# Designing an antibody against CopZ

The target was the putative copper chaperone CopZ from Gemella.

Target sequence: MKRFKIGGMGCTHCVRIIEETVSALDNVKSASVDFENKVLTVEYVEGEKVDEIIKAVEEIGYELTEI

Starting antibody Fv, numbered sequentially along each chain: VH: QVQLQESGPGLVKPSETLSLTCTVSGGSIKYVVLLWGWIRQPPGKGLEWIGSIDYKGDTLYNPSLKSRVTISVDTSKNQFSLKMNSMTAADTAVYYCARMLGLDFPDGSGYYFVVIPYWGQGTLVTVSS VL: QSALTQPPSVSGAPGQRVAISCTGSSANIGDENDVHWYQQLPRTAPKLLIYGDGSRQSGVPDRFSGSQSGTSASLVITGLQPEDEADYFCQSFDTSLGALVFGTGTKVTVL

All structures and binding outcomes here came from computer prediction, and none was measured.

## Around the target's His13

The first mutant combined heavy Leu103Asn with light Ser55Met. The leucine had packed on the target's His13, Arg16 and Ile17, and the serine had hydrogen-bonded to the backbone of its Gly10 and Cys11. This pair was predicted to bind worse than the starting design, which remained the parent. Asparagine only grazed the leucine's patch, and methionine rested on target Gly8 and Gly10 without hydrogen bonds. Either loss could have been responsible.

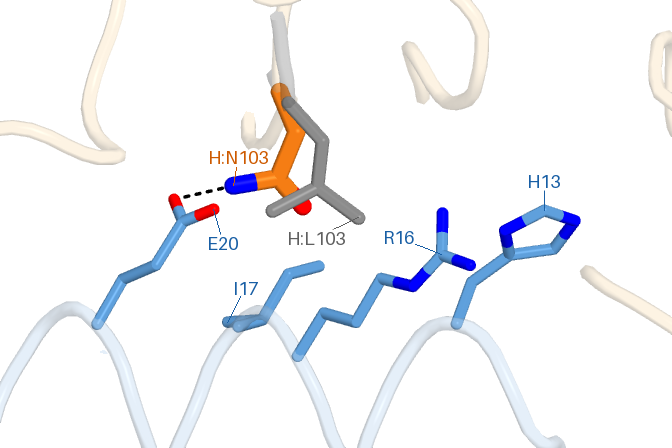
Heavy Leu103Asn beside target His13, Arg16, Ile17 and Glu20, with the old side chain gray, the new one orange and the target blue. Here and below, any dashes link polar atoms that lie close in one sampled model; the text follows the consensus of the predictions, so the two can differ.

Heavy Asp104Ala and light Glu32Ile replaced acids that had brushed the target, the former at Arg16 and Glu20, the latter at His13. Predicted binding hardly moved, and the parent stayed. Alanine made no lasting contact and isoleucine still skimmed His13, so neither charge seemed important.

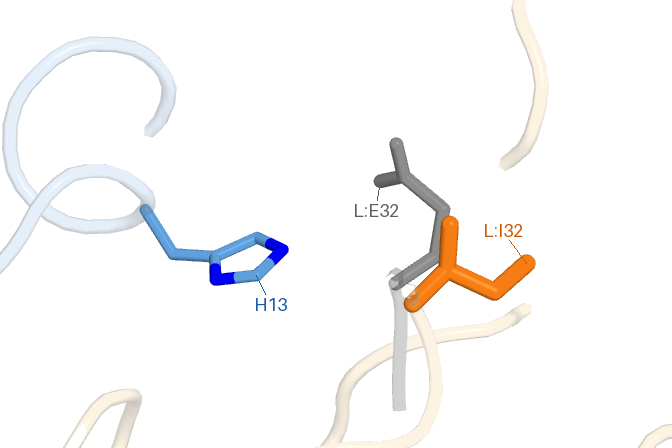
Light Glu32Ile near target His13.

Heavy Tyr31Leu, Leu34Phe and Phe113Met came together. Tyr31 had lain against target Ala56, Glu59 and Ile60, hydrogen-bonding to Glu59, while Leu34 had touched Ile60 and Phe113 had touched His13. The mutant was predicted to bind far worse and was dropped. It could not be placed reliably on the target, leaving the cause open.

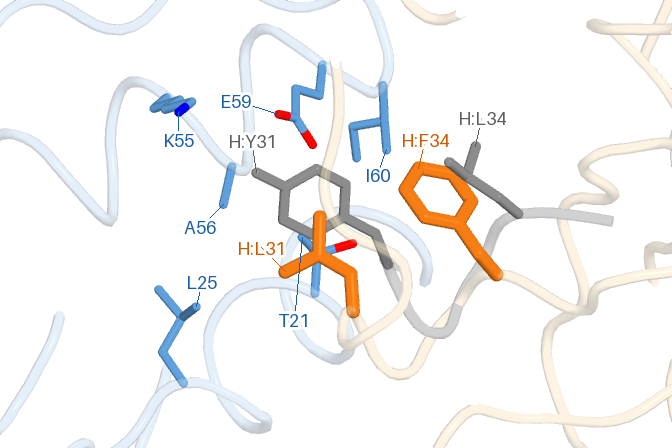
Heavy Tyr31Leu and Leu34Phe with target residues including Ala56, Glu59 and Ile60.

Heavy Phe113Trp and light Asp34Asn both faced target His13, which the phenylalanine had packed against and the aspartate had hydrogen-bonded. Together they were predicted to strengthen binding, and both entered the parent. Tryptophan reached target Ile17 as well as His13, asparagine kept the hydrogen bond, and the backbone of light Glu32 added another to His13. The larger ring plausibly buried more surface, though neither mutation was tried alone.

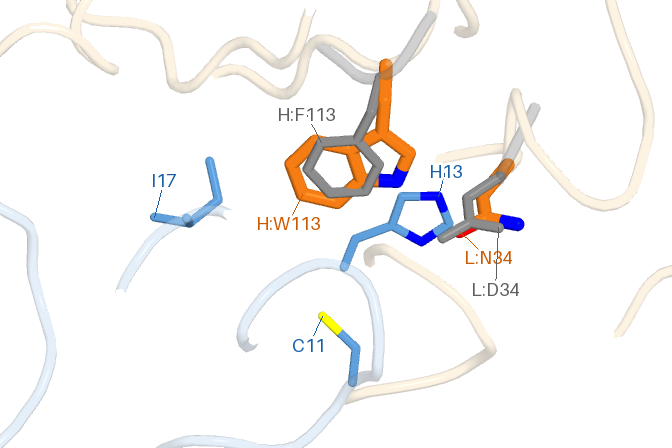
Heavy Phe113Trp and light Asp34Asn with target Cys11, His13 and Ile17.

## The cysteine loop and the helix at Glu59

Light Tyr51Phe and Ser55Gly altered a framework ring on target Cys11 and a serine hydrogen-bonded to the backbone of target Gly10. The mutant was predicted to bind about as well as the parent and was not kept. Phenylalanine covered target Cys11 and Cys14, glycine bonded to Gly10 through its backbone, and light Asp53 gained hydrogen bonds to target Thr12. Both hydroxyls appeared dispensable, perhaps because these contacts compensated.

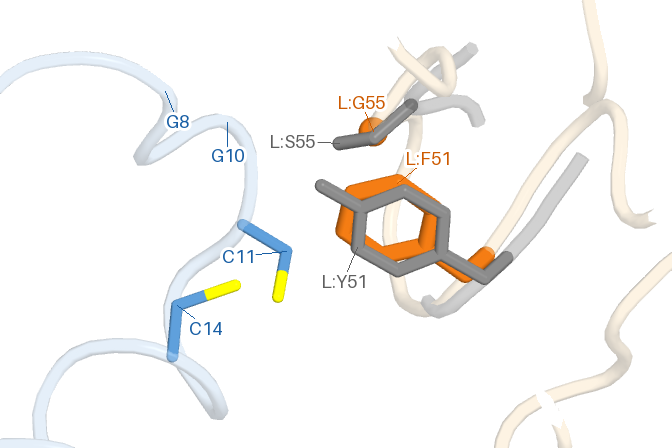
Light Tyr51Phe and Ser55Gly with target Gly8, Gly10, Cys11 and Cys14.

Next came heavy Tyr31Met with light Glu32Tyr and Asp53Met. Tyr31 had spanned target Ala56, Glu59 and Ile60, Glu32 had bonded to target His13 through its backbone, and Asp53 had touched target Cys11. The combination was predicted to weaken binding, so the parent stood. Heavy Met31 lost Ile60 and the hydrogen bond to Glu59, and light Met53 left the target. Light Tyr32 kept its backbone bond, making the methionines the likelier causes.

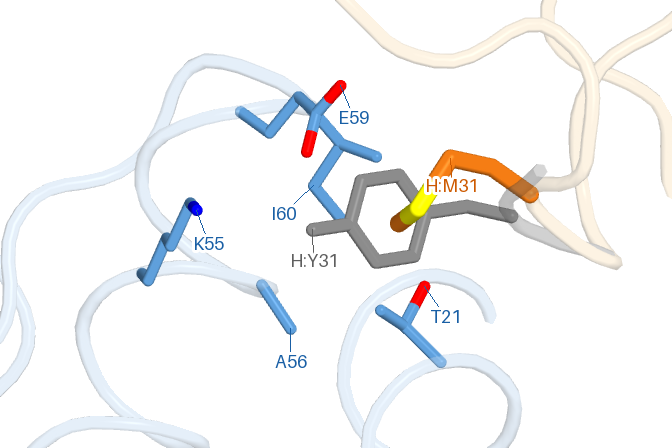
Heavy Tyr31Met with target Thr21, Lys55, Ala56, Glu59 and Ile60.

Heavy Asp104Arg and Pro117Gln both lay in CDR-H3. The aspartate's backbone had hydrogen-bonded to target Arg16, and the proline had made no regular contact. This mutant was predicted to bind better and became the parent. Arginine had no stable partner, but glutamine hydrogen-bonded to the backbone of target Ile60. That bond, which proline cannot donate, was a plausible source of the gain, although the charge reversal may have contributed.

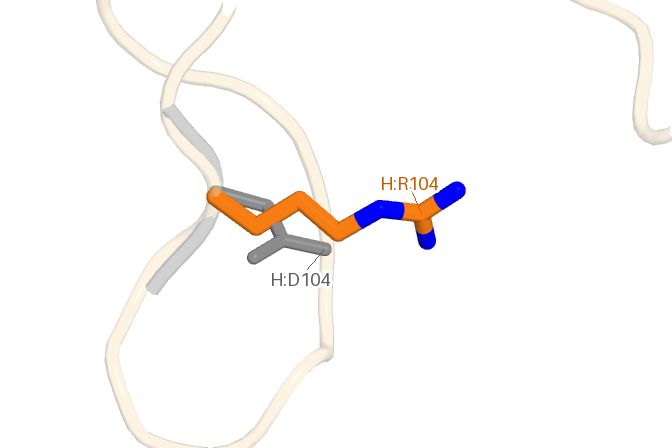
Heavy Asp104Arg, with no target residue close enough to be drawn.

Heavy Tyr31Ile and Tyr112Leu removed the ring bonded to target Glu59 and another that had skimmed target His13. They were predicted to weaken binding and were discarded. Isoleucine touched Glu59 and Ile60 but lost target Ala56 and the hydrogen bond, while leucine remained marginal. Heavy Ser28 gained a backbone bond to Glu59 and heavy Arg99 a salt bridge, apparently too little to compensate.

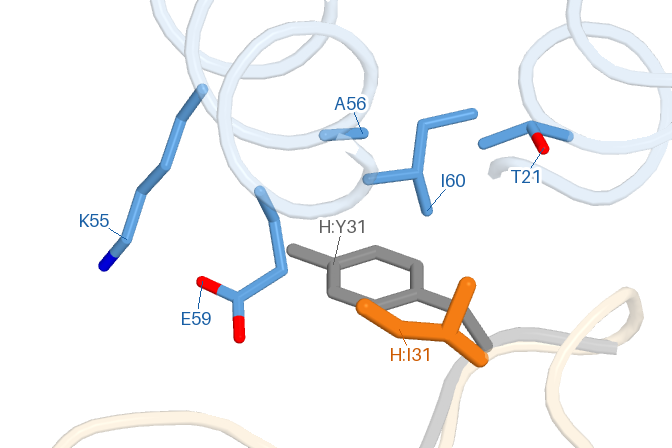
Heavy Tyr31Ile with target Thr21, Lys55, Ala56, Glu59 and Ile60.

## The rim and the Ile17 patch

Heavy Ser28Thr and Val32Leu were joined by light Ser55Arg. The old residues had, respectively, grazed target Glu59, packed on Ala24 and bonded to the Gly10 backbone. The prediction showed no real change in binding, and the parent was retained. Threonine stayed peripheral, leucine lost contact, and arginine bonded to the backbone of target Gly8. Heavy Tyr31 and Leu34 picked up packing on target Thr21 and Ile60, suggesting an interface able to absorb changes at its edges.

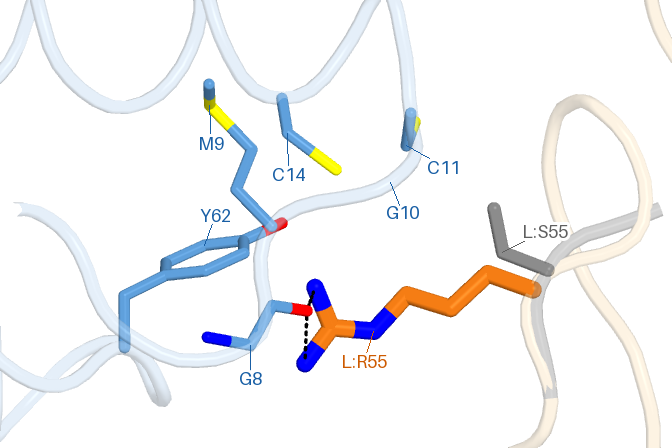
Light Ser55Arg with target residues including Gly8, Gly10 and Cys11.

Heavy Val33Trp was combined with light Tyr51Phe and Ser55Leu. The valine had sat against target Ile17 and Ile60, the tyrosine against Cys11 and the serine against Gly10. This mutant was predicted to bind far worse and was set aside. No dependable bound structure emerged. Since Tyr51Phe and other residues at light 55 had been tolerated, suspicion fell mainly on the bulky tryptophan.

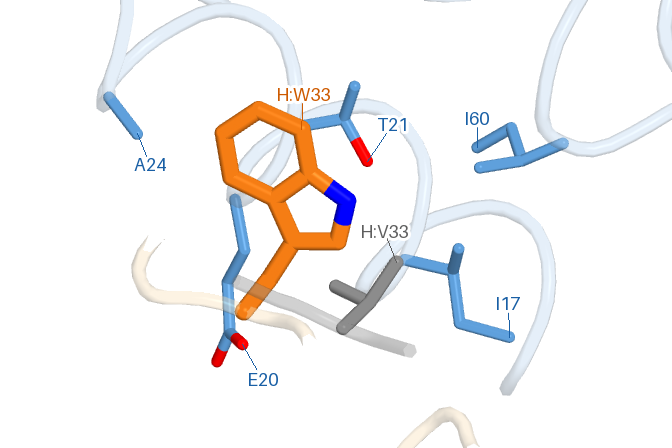
Heavy Val33Trp with target Ile17, Glu20, Thr21, Ala24 and Ile60.

Light Asp31Asn and Asn34Pro changed a residue that had brushed target His13 and one that had hydrogen-bonded to it. The pair was predicted to bind worse, leaving the parent in place. Asn31 lost contact, proline merely packed on the histidine, and the backbone bond from light Glu32 vanished. Proline probably removed a polar partner and reshaped the loop.

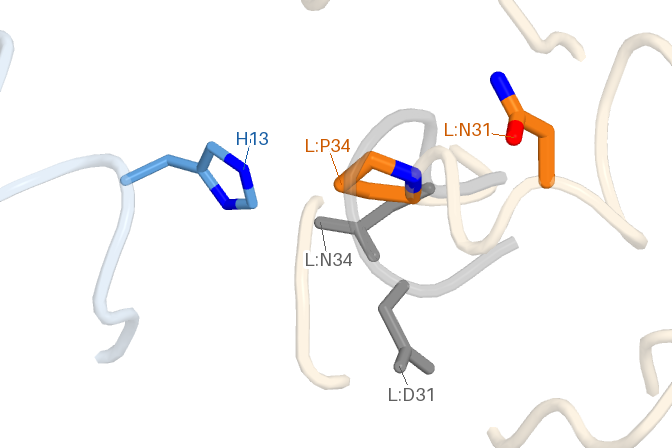
Light Asn34Pro and Asp31Asn near target His13.

Heavy Gly102Phe and light Glu32Ala replaced a glycine just touching target Ile17 and a glutamate whose backbone bonded to target His13. Binding was predicted to stay about the same, and neither was adopted. Phenylalanine still only grazed Ile17, and alanine preserved the bond, as expected for a contact made by the main chain.

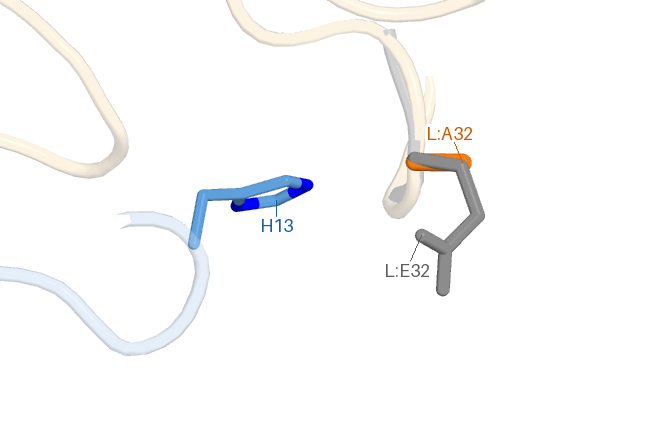
Light Glu32Ala near target His13.

## CDR-H3 and its neighbors

Heavy Leu103Lys and Tyr112Lys put positive charges where leucine had covered target His13, Arg16 and Ile17 and tyrosine had skimmed His13. They were predicted to weaken binding greatly and were rejected. Lys103 formed a salt bridge with target Glu20 but abandoned the leucine's patch, and Lys112 had no lasting contact. The light chain also lost its hydrogen bonds to His13 and its packing on Cys11. The salt bridge seemed a poor exchange.

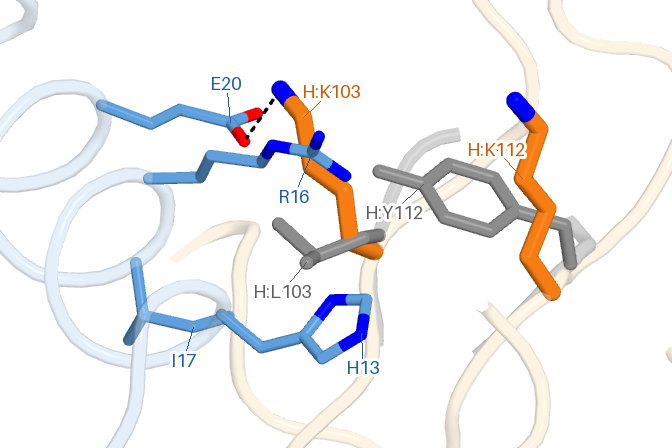
Heavy Leu103Lys and Tyr112Lys with target His13, Arg16, Ile17 and Glu20.

Heavy Asp58Ser, Leu101Tyr and Phe105Gly followed. Of the old residues, only Leu101 had consistently touched the target, at Ile17. The trio was predicted to bind better, and all three were carried forward. Tyrosine extended across target Ile17, Ile60 and Tyr62 and hydrogen-bonded to the Ile60 backbone, while light Glu32 gained a side-chain bond to target His13. Serine and glycine stayed clear of the target, so the ring was the likeliest contributor, though it was not tested separately.

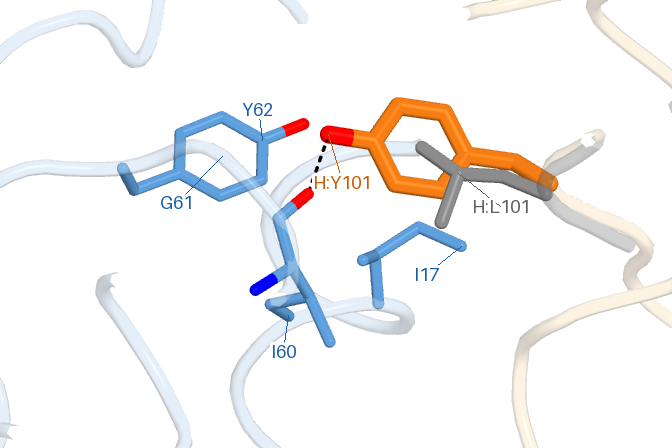
Heavy Leu101Tyr with target Ile17, Ile60, Gly61 and Tyr62.

Heavy Tyr31Trp and Leu103Phe enlarged two residues, one lying along target Thr21, Ala56, Glu59 and Ile60, the other on His13, Arg16 and Ile17. The mutant was predicted to bind much worse and went no further. Both new rings kept their predecessors' contacts, but heavy Val33 lost target Ile60, and heavy Tyr101 lost its packing on Ile60 and Tyr62. The extra bulk may have propped these neighbors away.

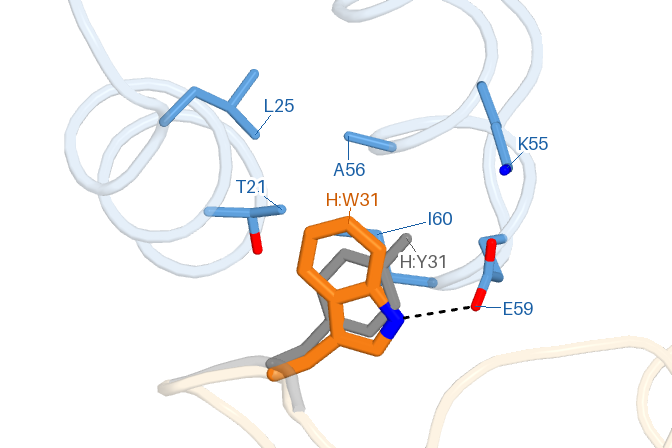
Heavy Tyr31Trp with target residues including Thr21, Ala56, Glu59 and Ile60.

## Across the two chains

Heavy Gly27Ala accompanied light Tyr51Arg and Gly54Asn. Gly27 had brushed target Glu59, Tyr51 had covered target Cys11 and Cys14, and Gly54 had no regular partner. A large loss of binding was predicted, and the parent stood. Arginine left the cysteines for the backbone of target Gly8, alanine and asparagine gained nothing, and packing on target Thr21 and Tyr62 slipped. Losing the ring was the likely cause, though replacing glycines can also strain loops.

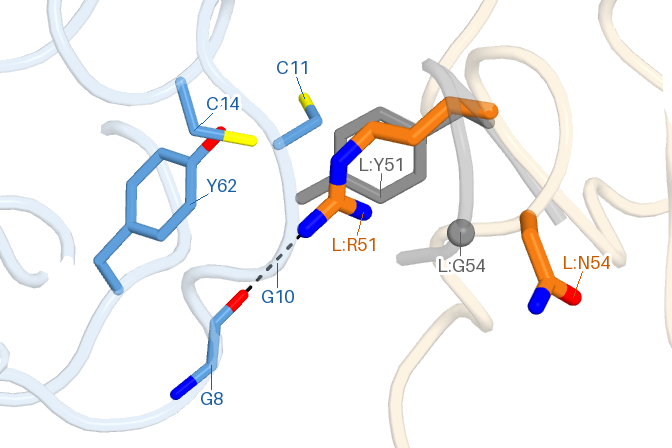
Light Tyr51Arg and Gly54Asn with target Gly8, Gly10, Cys11, Cys14 and Tyr62.

Heavy Val33Asp and Tyr112His replaced a valine nestled against target Ile17, Glu20 and Ile60 and a tyrosine that now packed on His13 and hydrogen-bonded to Arg16. This pair was predicted to bind far worse and was abandoned. Its placement on the target was uncertain, but an acid between isoleucines and beside a glutamate would probably be unfavorable.

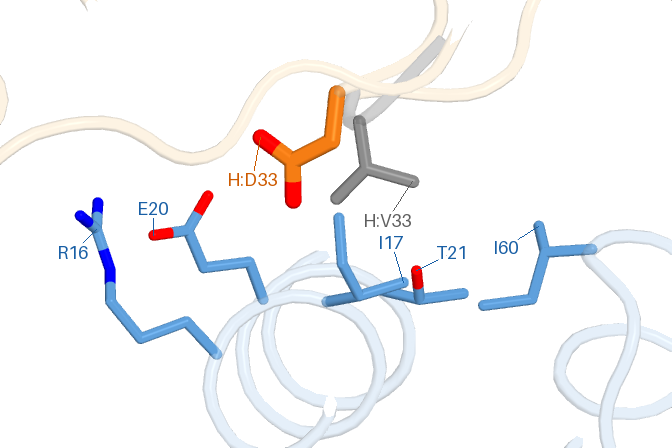
Heavy Val33Asp, laid onto the parent's pose, with target Arg16, Ile17, Glu20, Thr21 and Ile60.

Heavy Leu103Gln and light Gly52Phe changed the leucine on target His13, Arg16 and Ile17 and a glycine at the edge of Cys11. They were predicted to weaken binding sharply and were not kept. Phenylalanine packed on Cys11 and His13, but glutamine only brushed Arg16. Heavy Tyr112 lost its contacts, and heavy Arg104 lost a backbone bond to Arg16 present in this parent. The polar side chain, the added ring or both may have unseated CDR-H3.

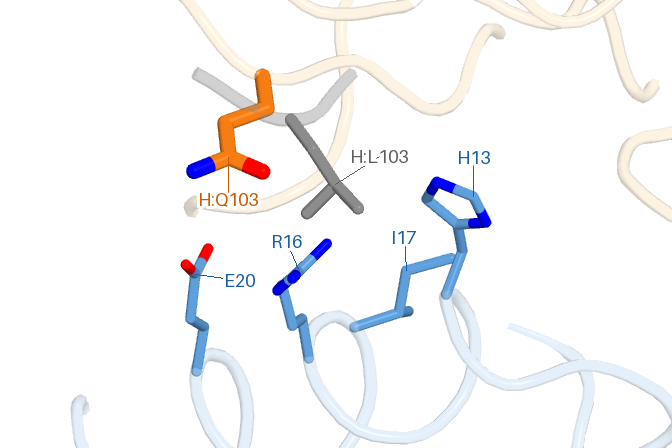
Heavy Leu103Gln with target His13, Arg16, Ile17 and Glu20.

## What CopZ asked of a binder

The best design carried heavy Asp58Ser, Leu101Tyr, Asp104Arg, Phe105Gly, Phe113Trp and Pro117Gln, plus light Asp34Asn. It was predicted to bind far better than the starting design, with a confidently modelled interface.

Final sequence: VH: QVQLQESGPGLVKPSETLSLTCTVSGGSIKYVVLLWGWIRQPPGKGLEWIGSIDYKGSTLYNPSLKSRVTISVDTSKNQFSLKMNSMTAADTAVYYCARMYGLRGPDGSGYYWVVIQYWGQGTLVTVSS VL: QSALTQPPSVSGAPGQRVAISCTGSSANIGDENNVHWYQQLPRTAPKLLIYGDGSRQSGVPDRFSGSQSGTSASLVITGLQPEDEADYFCQSFDTSLGALVFGTGTKVTVL

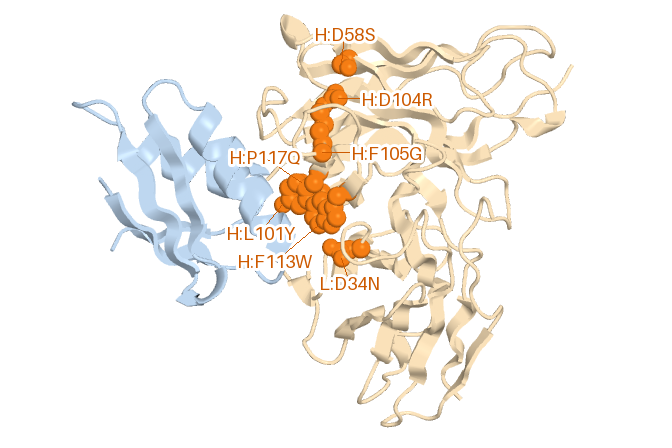
The final complex, with the target pale blue, the binder pale orange and side chains that differ from the start as orange spheres.

The predictions favored close nonpolar packing on the target's Ile17 and Ile60, with a small valine at heavy 33, leucine at heavy 103 and tyrosine at heavy 101. They favored surrounding target His13 with tryptophan at heavy 113, tyrosine at heavy 112 and a hydrogen-bonding asparagine at light 34. Heavy Tyr31 supplied both packing and a hydrogen bond at target Glu59, while heavy Arg99, Tyr101 and Gln117 bonded to the backbone there or at Ile60. The target's cysteines suited an aromatic ring at light 51, whereas light 32 and 55 accepted varied side chains.

Because mutations always came in groups, the case for each position remained an inference. Still, the predictions argued against polar, charged or bulkier residues at heavy 33 and 103, against replacing heavy Tyr31, and against proline at light 34 or arginine at light 51. New contacts tended to be favored when they left the existing packing intact.